The binder covers a patch of strands and loops where exposed aromatic side chains lie among arginines. This surface belongs to a DUF1918 domain-containing protein from Actinomycetota, and the binder is a 116-residue nanobody.

Target sequence: MTSSTDNDELKVNAKVVAKDDLPGVPAGTPGRVTLKNGFRWTRYRVEFDNGVGIGSLDRAQLVPRKEYEAQQKAAG

Starting nanobody: QLQLVESGGGLVQAGGSMRLSCAASGSLDDDEDGWHRQAPGKQRELVAAIDEKRTYGDDSVKGRFTISRDNTKNTVYLQMNSLKVEDTAVYYCARGDDEYNFKIYWGQGTQVTVSS

Structure prediction before any mutation:
């Protein structure tokens, strides 16, 4: 598990999955990045497919959906 | 409308100290606050940042500048020690709203002049 990557920034509209449990969002729940900002640290807002929106998420809390799907295929 | 107002700038001797304040009209909880500076003929650069769990200091000021904030006063501070002539710049505070609008808000800036 890497703590952070400097050039692995998500774009607005990126499809993602919650890496770990978040308030009201179980790990593995898919969502879409709707907003981002930040000076030193990129902070994201994600609207998850279960209807929950969460702001102030770090890159490390999210997995790009294609990466998640590849991991699931390799695991199985 | 969120407003940011800087204060505390002015003239100071090299080796001296100064504390900048940034009063905000809104909440500080999950937002990222930053102090930026712009010297004549240079691009604006981030010198320090703070959010709910961490702080950052640029290498050019690391060990000399400390960012902090006081939620009860809605105020962000930049404590500047061991000031150098190259620290002369207009200093701006900025806040990124991470909960609602995701807008970035800037203050008007405060001049810091370090004389040798």
């Amino acid at each position: 598990m890497t703590s952070s990557t400097d050039n692995d920034e998500l774009k607005v509209n990126a499809k993602v999955v919650a890496k770990d449990d978040l308030p009201g969002v179980p790990a593995g729940t898919p969502g879409r990045v709707t907003l981002k900002n930040g000076f030193r640290w990129t902070r994201y807002r994600v609207e998850f497919d279960n209807g929950v929106g969460i702001g102030s998420l770090d890159r490390a809390q999210l997995v790009p959906r294609k990466e998640y799907e590849a991991q699931q295929k390799a695991a199985g | 409308q969120l407003q940011l107002v800087e204060s505390g700038g002015g003239l100071v001797q090299a080796g001296g100290s100064m504390r900048l304040s940034c009063a905000a009209s809104g909440s500080l909880d999950d937002d990222e606050d930053g102090w930026h500076r712009q010297a004549p003929g240079k691009q604006r650069e981030l010198v320090a940042a703070i959010d709910e769990k961490r702080t950052y200091g640029d290498d050019s000021v690391k060990g000399r500048f400390t960012i902090s904030r006081d939620n009860t006063k809605n105020t962000v501070y930049l404590q500047m020690n061991s000031l150098k002539v190259e620290d002369t710049a207009v200093y701006y505070c900025a806040r990124g709203d991470d909960e609602y609008n995701f807008k970035i808000y800037w203050g008007q800036g405060t001049q810091v002049t370090v004389s040798s």

All structures and binding outcomes here are computed, not measured. Numbering runs sequentially along each chain and follows no antibody scheme.

At the start, the target loop bearing Phe39, Arg40 and Trp41 meets the nanobody's framework and all three binding loops (CDR1 to CDR3), while acidic binder residues pair with target Arg43. Each variant changes the best nanobody so far, called the parent.

## Positions 55 and 104

Next to the parent, the variant with threonine 55 to isoleucine and isoleucine 104 to threonine is predicted to bind better. Position 55 only grazes target Trp41 in either form. In CDR3, Thr104 keeps the packing against target Phe39 and adds a hydrogen bond to target Asn37, as does the backbone of binder Lys103. These bonds plausibly explain the gain, although the changes are not separated. Both are carried forward.

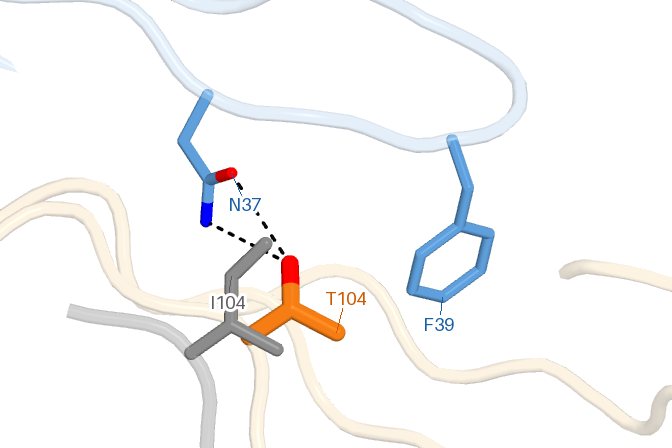
Isoleucine 104 to threonine beside target Asn37 and Phe39, with the old side chain gray, the new one orange and target residues blue. Throughout, dashed lines are the polar contacts of just the one model drawn; the text counts only contacts that most of the models share.

## Positions 30 and 49

Under aspartate 30 to threonine and alanine 49 to tyrosine, predicted binding is far worse, and no reliable complex emerges. In the parent, Asp30 makes a backbone hydrogen bond to target Arg43, and Ala49 rests against target Arg40 and Trp41. A tyrosine may be too large for that space.

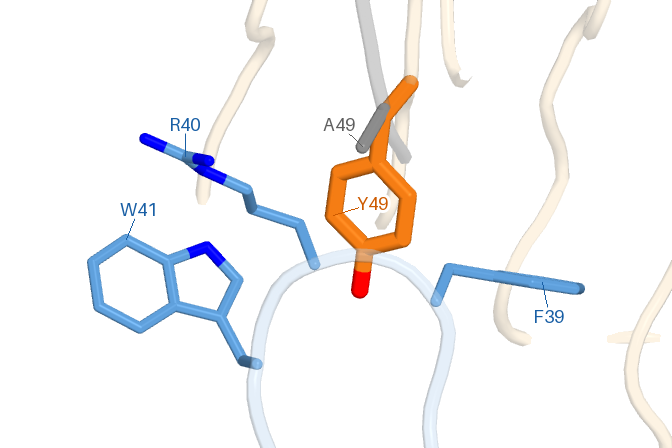
Alanine 49 to tyrosine beside target Phe39, Arg40 and Trp41.

## Position 34

What glycine 34 to glutamine does is sharply reduce modelled binding. Gly34, in CDR1, lies just within reach of target Phe39, and the variant cannot be placed with confidence. A side chain here probably takes up room that the target's ring needs.

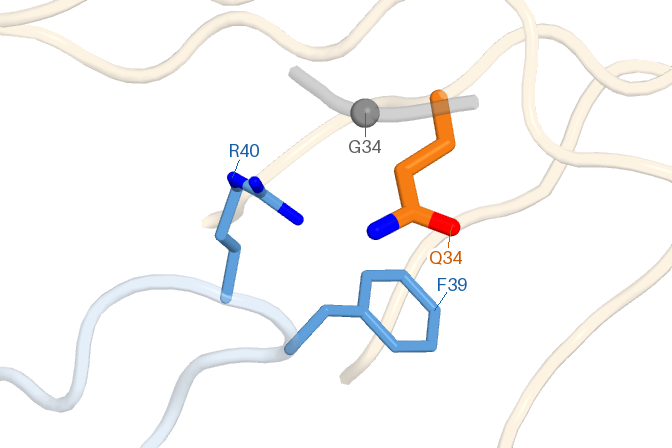
Glycine 34 to glutamine near target Phe39 and Arg40.

## Positions 30 and 97

With aspartate 30 to alanine and aspartate 97 to lysine, the variant is predicted to underperform the parent. The backbone hydrogen bonds from these positions to target Arg43 and Asn37 disappear, as does the salt bridge from binder Asp98 to Arg43. A more positive binder may suit this arginine-rich surface less well.

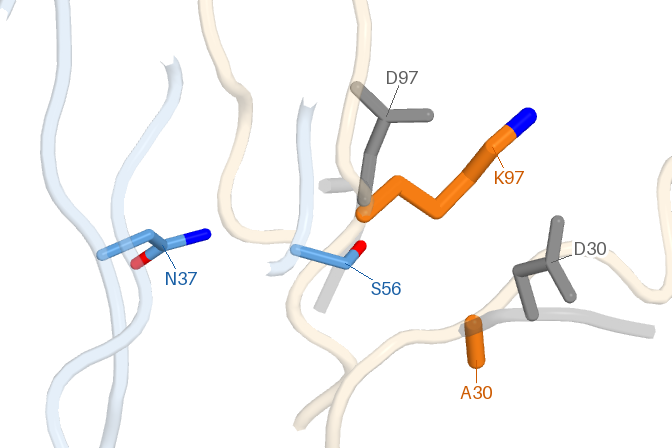
Aspartate 97 to lysine and aspartate 30 to alanine, with target Asn37 and Ser56.

## Positions 33 and 56

Due to aspartate 33 to serine and tyrosine 56 to isoleucine, the modelled interaction is undermined. Position 33 still skims target Phe39, and Ile56 still lies against target Arg40 and Trp41, though perhaps less snugly than a flat ring. Elsewhere, CDR3 loses hydrogen bonds to target Asn37 and Ser56.

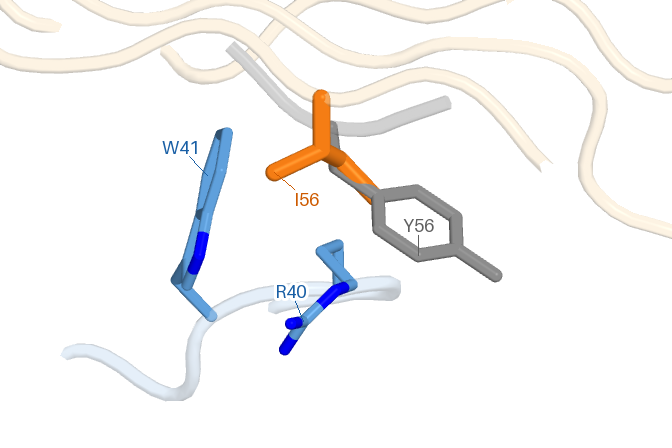
Tyrosine 56 to isoleucine beside target Arg40 and Trp41.

## Positions 54 and 102

Comparing arginine 54 to phenylalanine plus phenylalanine 102 to methionine with the parent gives the parent a large predicted advantage. Its Arg54 lies on target Trp41 and pairs with target Asp58, while its Phe102 covers the target's strands. The variant finds no dependable binding position. Losing the salt bridge is one possible cause, but either change could contribute.

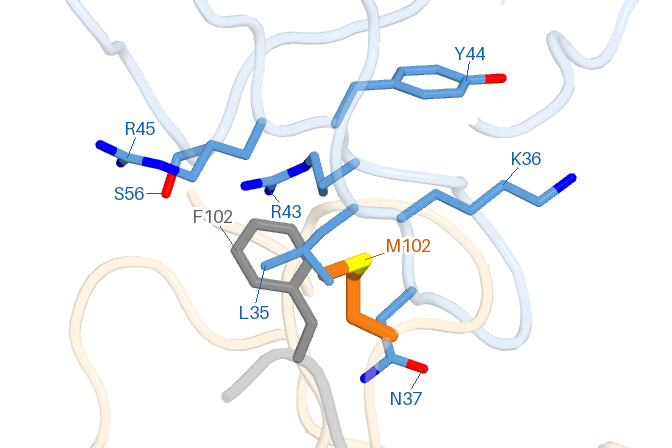
Phenylalanine 102 to methionine, laid onto the parent's pose, with target Leu35, Asn37, Tyr44 and Arg45.

## Positions 102 and 103

Next to the parent, the variant with phenylalanine 102 to aspartate and lysine 103 to histidine is predicted to bind about equally well. Asp102 keeps the packing on target Leu35, gives up that on Lys36, Asn37, Tyr44 and Arg45, and gains a backbone hydrogen bond to Asn37. His103 preserves its own backbone bond there. A new salt bridge from binder Glu99 to target Arg45 may offset the lost ring. The parent is retained.

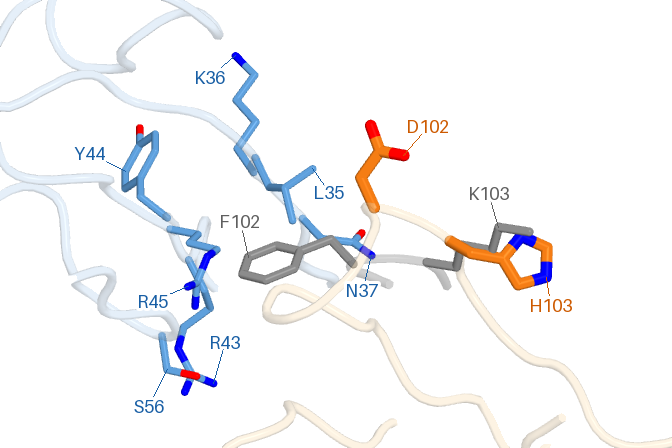
Phenylalanine 102 to aspartate and lysine 103 to histidine, with target Leu35, Asn37 and Arg45.

## Positions 31 and 96

Under aspartate 31 to tyrosine and glycine 96 to valine, predicted binding is better. Tyr31 merely brushes target Arg43, where the aspartate had no stable contact. Val96 packs against target Asn37 and Phe39, which glycine hardly reached, and may fill a gap. Binder Asp98 also gains a salt bridge to target Arg45. Neither change can be credited alone, and both join the parent.

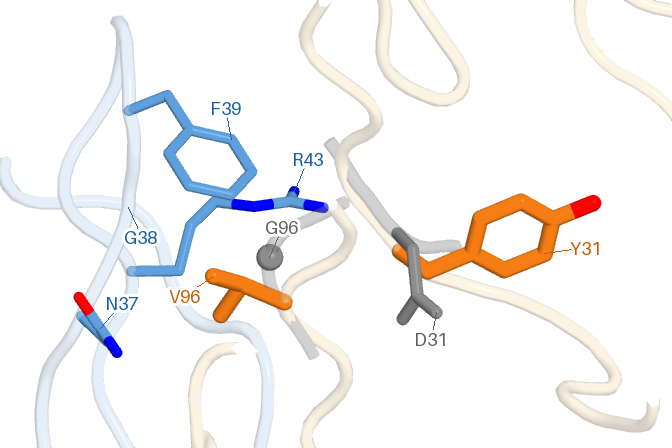
Glycine 96 to valine and aspartate 31 to tyrosine, with target Asn37, Gly38, Phe39 and Arg43.

## Position 49

What alanine 49 to leucine does is reduce predicted binding. Alanine in this parent contacts target Trp41, whereas leucine also reaches Phe39 and Arg40. However, binder Glu32 loses its packing on target Gly38 and Phe39 and its hydrogen bond to the Arg40 backbone. The added bulk appears to nudge the target loop away from CDR1.

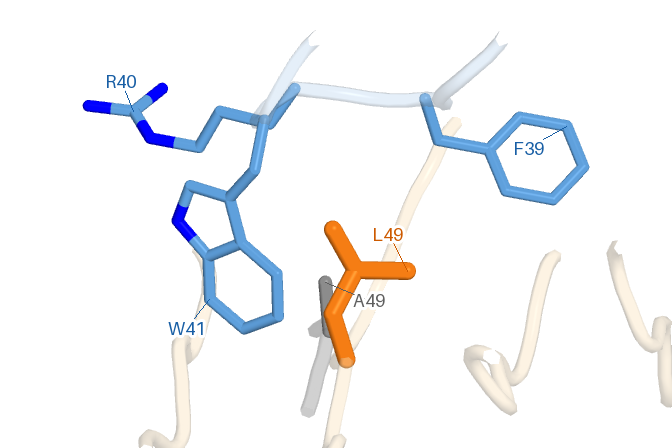
Alanine 49 to leucine beside target Phe39, Arg40 and Trp41.

## Positions 55 and 96

With isoleucine 55 to threonine and valine 96 to alanine, the variant roughly matches the parent in predicted binding. Position 55 remains at the margin of target Trp41. Ala96 keeps the packing on target Phe39 but not on Asn37, which regains a hydrogen bond from the backbone of binder Asp97. A methyl group may therefore suffice here. Neither change is kept.

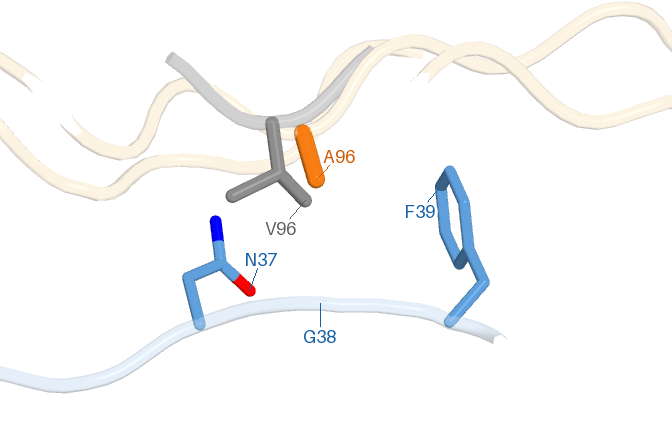
Valine 96 to alanine beside target Asn37, Gly38 and Phe39.

## Positions 52 and 96

Comparing glutamate 52 to aspartate plus valine 96 to isoleucine with the parent gives a near tie in computed binding. The shorter acid still pairs with target Arg43, and Ile96 adds target Gly38 to the valine's contacts. Both changes conserve side-chain chemistry, which likely explains the tolerance. The parent stands.

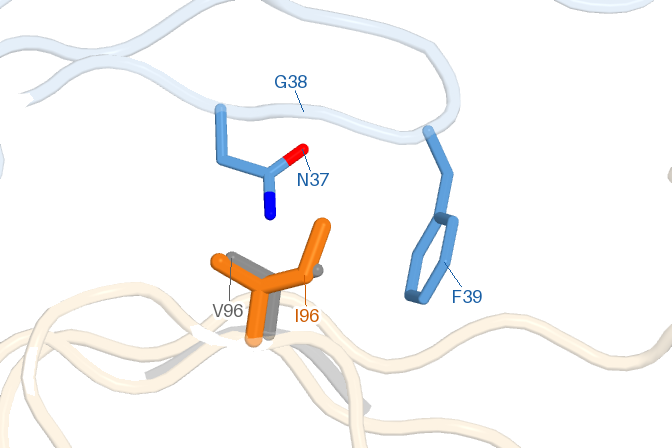
Valine 96 to isoleucine beside target Asn37, Gly38 and Phe39.

## Positions 50 and 96

Due to isoleucine 50 to tryptophan and valine 96 to tyrosine, the modelled interaction is severely undermined, leaving no credible complex. Ile50 has only glancing contact with target Trp41, while Val96 sits directly against target Asn37 and Phe39. Either large ring could disrupt the fit.

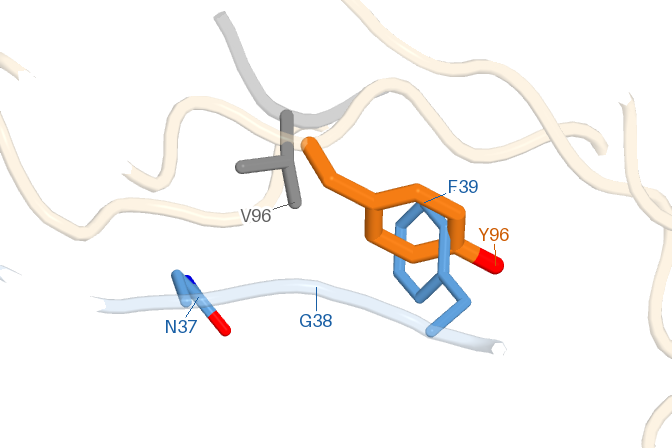
Valine 96 to tyrosine, laid onto the parent's pose, with target Asn37, Gly38 and Phe39.

## Position 96

Next to the parent, the variant with only valine 96 to tyrosine is predicted to bind far worse. It too lacks a reliable placement, so the tyrosine is sufficient for that loss. The space by target Asn37 and Phe39 seems to admit alanine, valine or isoleucine, but not this aromatic ring.

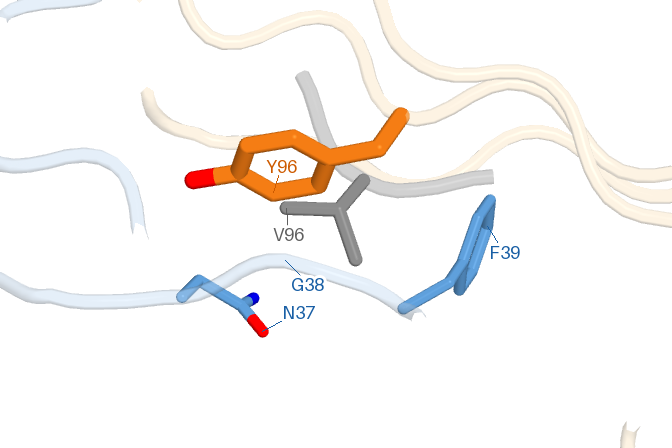
Valine 96 to tyrosine beside target Asn37, Gly38 and Phe39.

## Position 30

Under aspartate 30 to leucine, predicted binding is better. Both residues rest on target Ser56, so that contact alone does not explain the gain. Binder Asp98, however, switches its salt bridge from target Arg45 to Arg43 and restores a hydrogen bond between its backbone and that of target Ser56. A sizeable nonpolar residue in CDR1 may help CDR3 settle this way. Leu30 is carried forward.

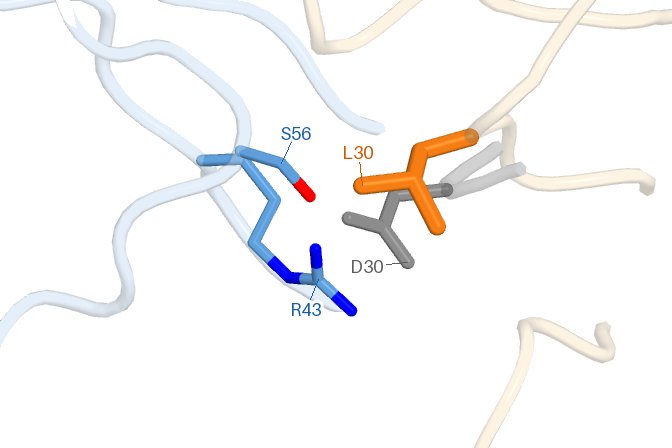
Aspartate 30 to leucine beside target Arg43 and Ser56.

## Positions 51 and 98

What aspartate 51 to asparagine and aspartate 98 to phenylalanine do together is reduce predicted binding. Asn51 stays against target Trp41, and Phe98 contacts target Asn37, Gly38 and Arg43. Both salt bridges to Arg43 vanish, along with the hydrogen bonds from position 98 to target Ser56. The new packing apparently cannot replace these polar interactions.

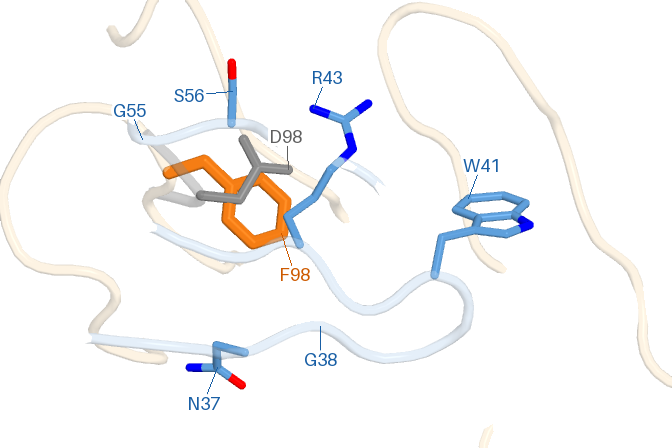
Aspartate 98 to phenylalanine among target Asn37, Gly38, Arg43 and Ser56.

## Positions 95 and 102

With arginine 95 to tryptophan and phenylalanine 102 to methionine, the variant is predicted to underperform the parent by a wide margin. Position 95 scarcely meets target Phe39 in either form. Met102 loses target Leu35, Lys36 and Gly55, binder Leu30 leaves target Ser56, and binder Asp98 no longer pairs with target Arg43. Since an earlier variant tolerates aspartate at 102, the missing ring is unlikely to be the whole explanation.

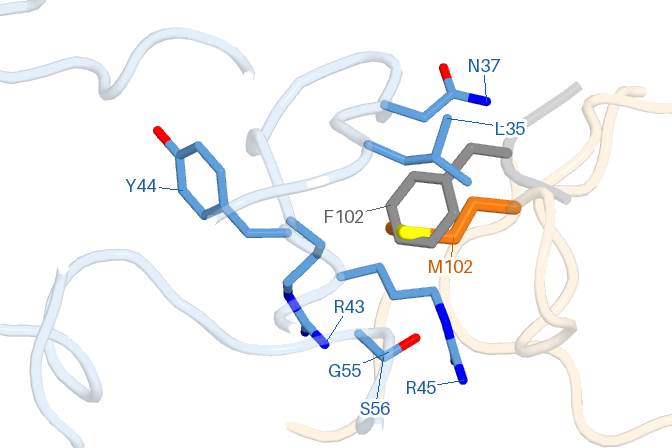
Phenylalanine 102 to methionine among target Leu35, Asn37, Arg43, Tyr44 and Arg45.

## Positions 54 and 99

Due to arginine 54 to isoleucine and glutamate 99 to serine, the modelled interaction is greatly weakened, with no trustworthy binding position. Glu99 bonds to target Arg45 through its backbone, which serine could in principle also do. Isoleucine cannot reproduce the salt bridge from Arg54 to target Asp58, making it the likelier cause, though it is not tested alone.

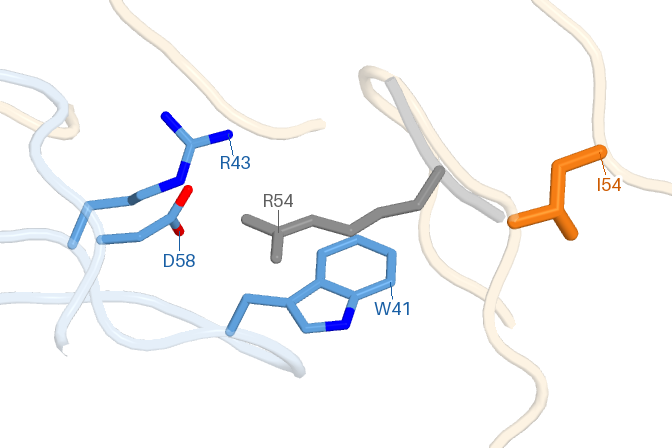
Arginine 54 to isoleucine, laid onto the parent's pose, with target Trp41, Arg43 and Asp58.

## Positions 34 and 95

Comparing glycine 34 to isoleucine plus arginine 95 to leucine with the parent leaves the parent far ahead in predicted binding. Both original residues only graze target Phe39, yet the variant yields no convincing complex. As with glutamine, crowding at position 34 is plausible, although the change at 95 may contribute.

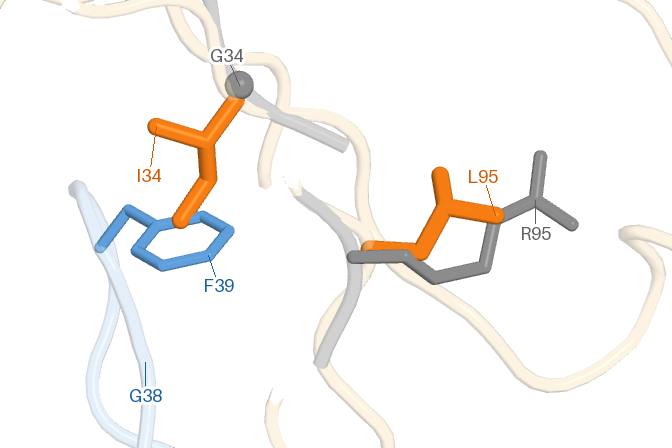
Glycine 34 to isoleucine and arginine 95 to leucine, laid onto the parent's pose, with target Gly38 and Phe39.

## The resulting interface

The best design is the variant that introduces Leu30, and it is predicted to bind far better than the start. It also carries Tyr31, Ile55, Val96 and Thr104.

Final nanobody: QLQLVESGGGLVQAGGSMRLSCAASGSLDLYEDGWHRQAPGKQRELVAAIDEKRIYGDDSVKGRFTISRDNTKNTVYLQMNSLKVEDTAVYYCARVDDEYNFKTYWGQGTQVTVSS

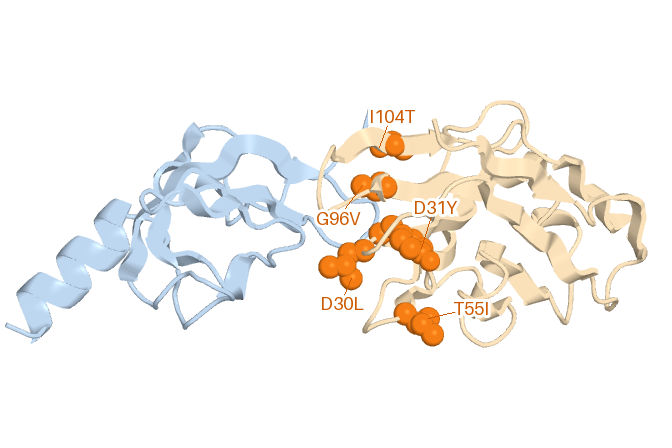
The whole final complex, with the target pale blue, the binder pale orange and side chains that differ from the start as orange spheres.

The predictions favor a close but uncrowded fit around the target's Phe39, Arg40 and Trp41. Binder His36, Leu46, Ala49, Tyr56 and Ala94 line this site, while Glu32 hydrogen-bonds to the target loop's backbone. Beside target Asn37 and Phe39, the preferred designs have a modest aliphatic side chain at 96 and a hydrogen-bonding threonine at 104. Leucine is favored at 30, next to target Ser56.

They also favor complementary charges: acids at binder positions 51, 52 and 98 for target Arg43, and binder Lys53 and Arg54 for target Asp58. Binder Phe102 covers the strands broadly, although one variant does about as well without it. The changes to avoid are replacing Gly34, enlarging Ala49 and placing tyrosine at 96. On the less certain evidence of paired changes, the predictions also favor keeping the ring at 56 and the charges at 51, 54 and 98.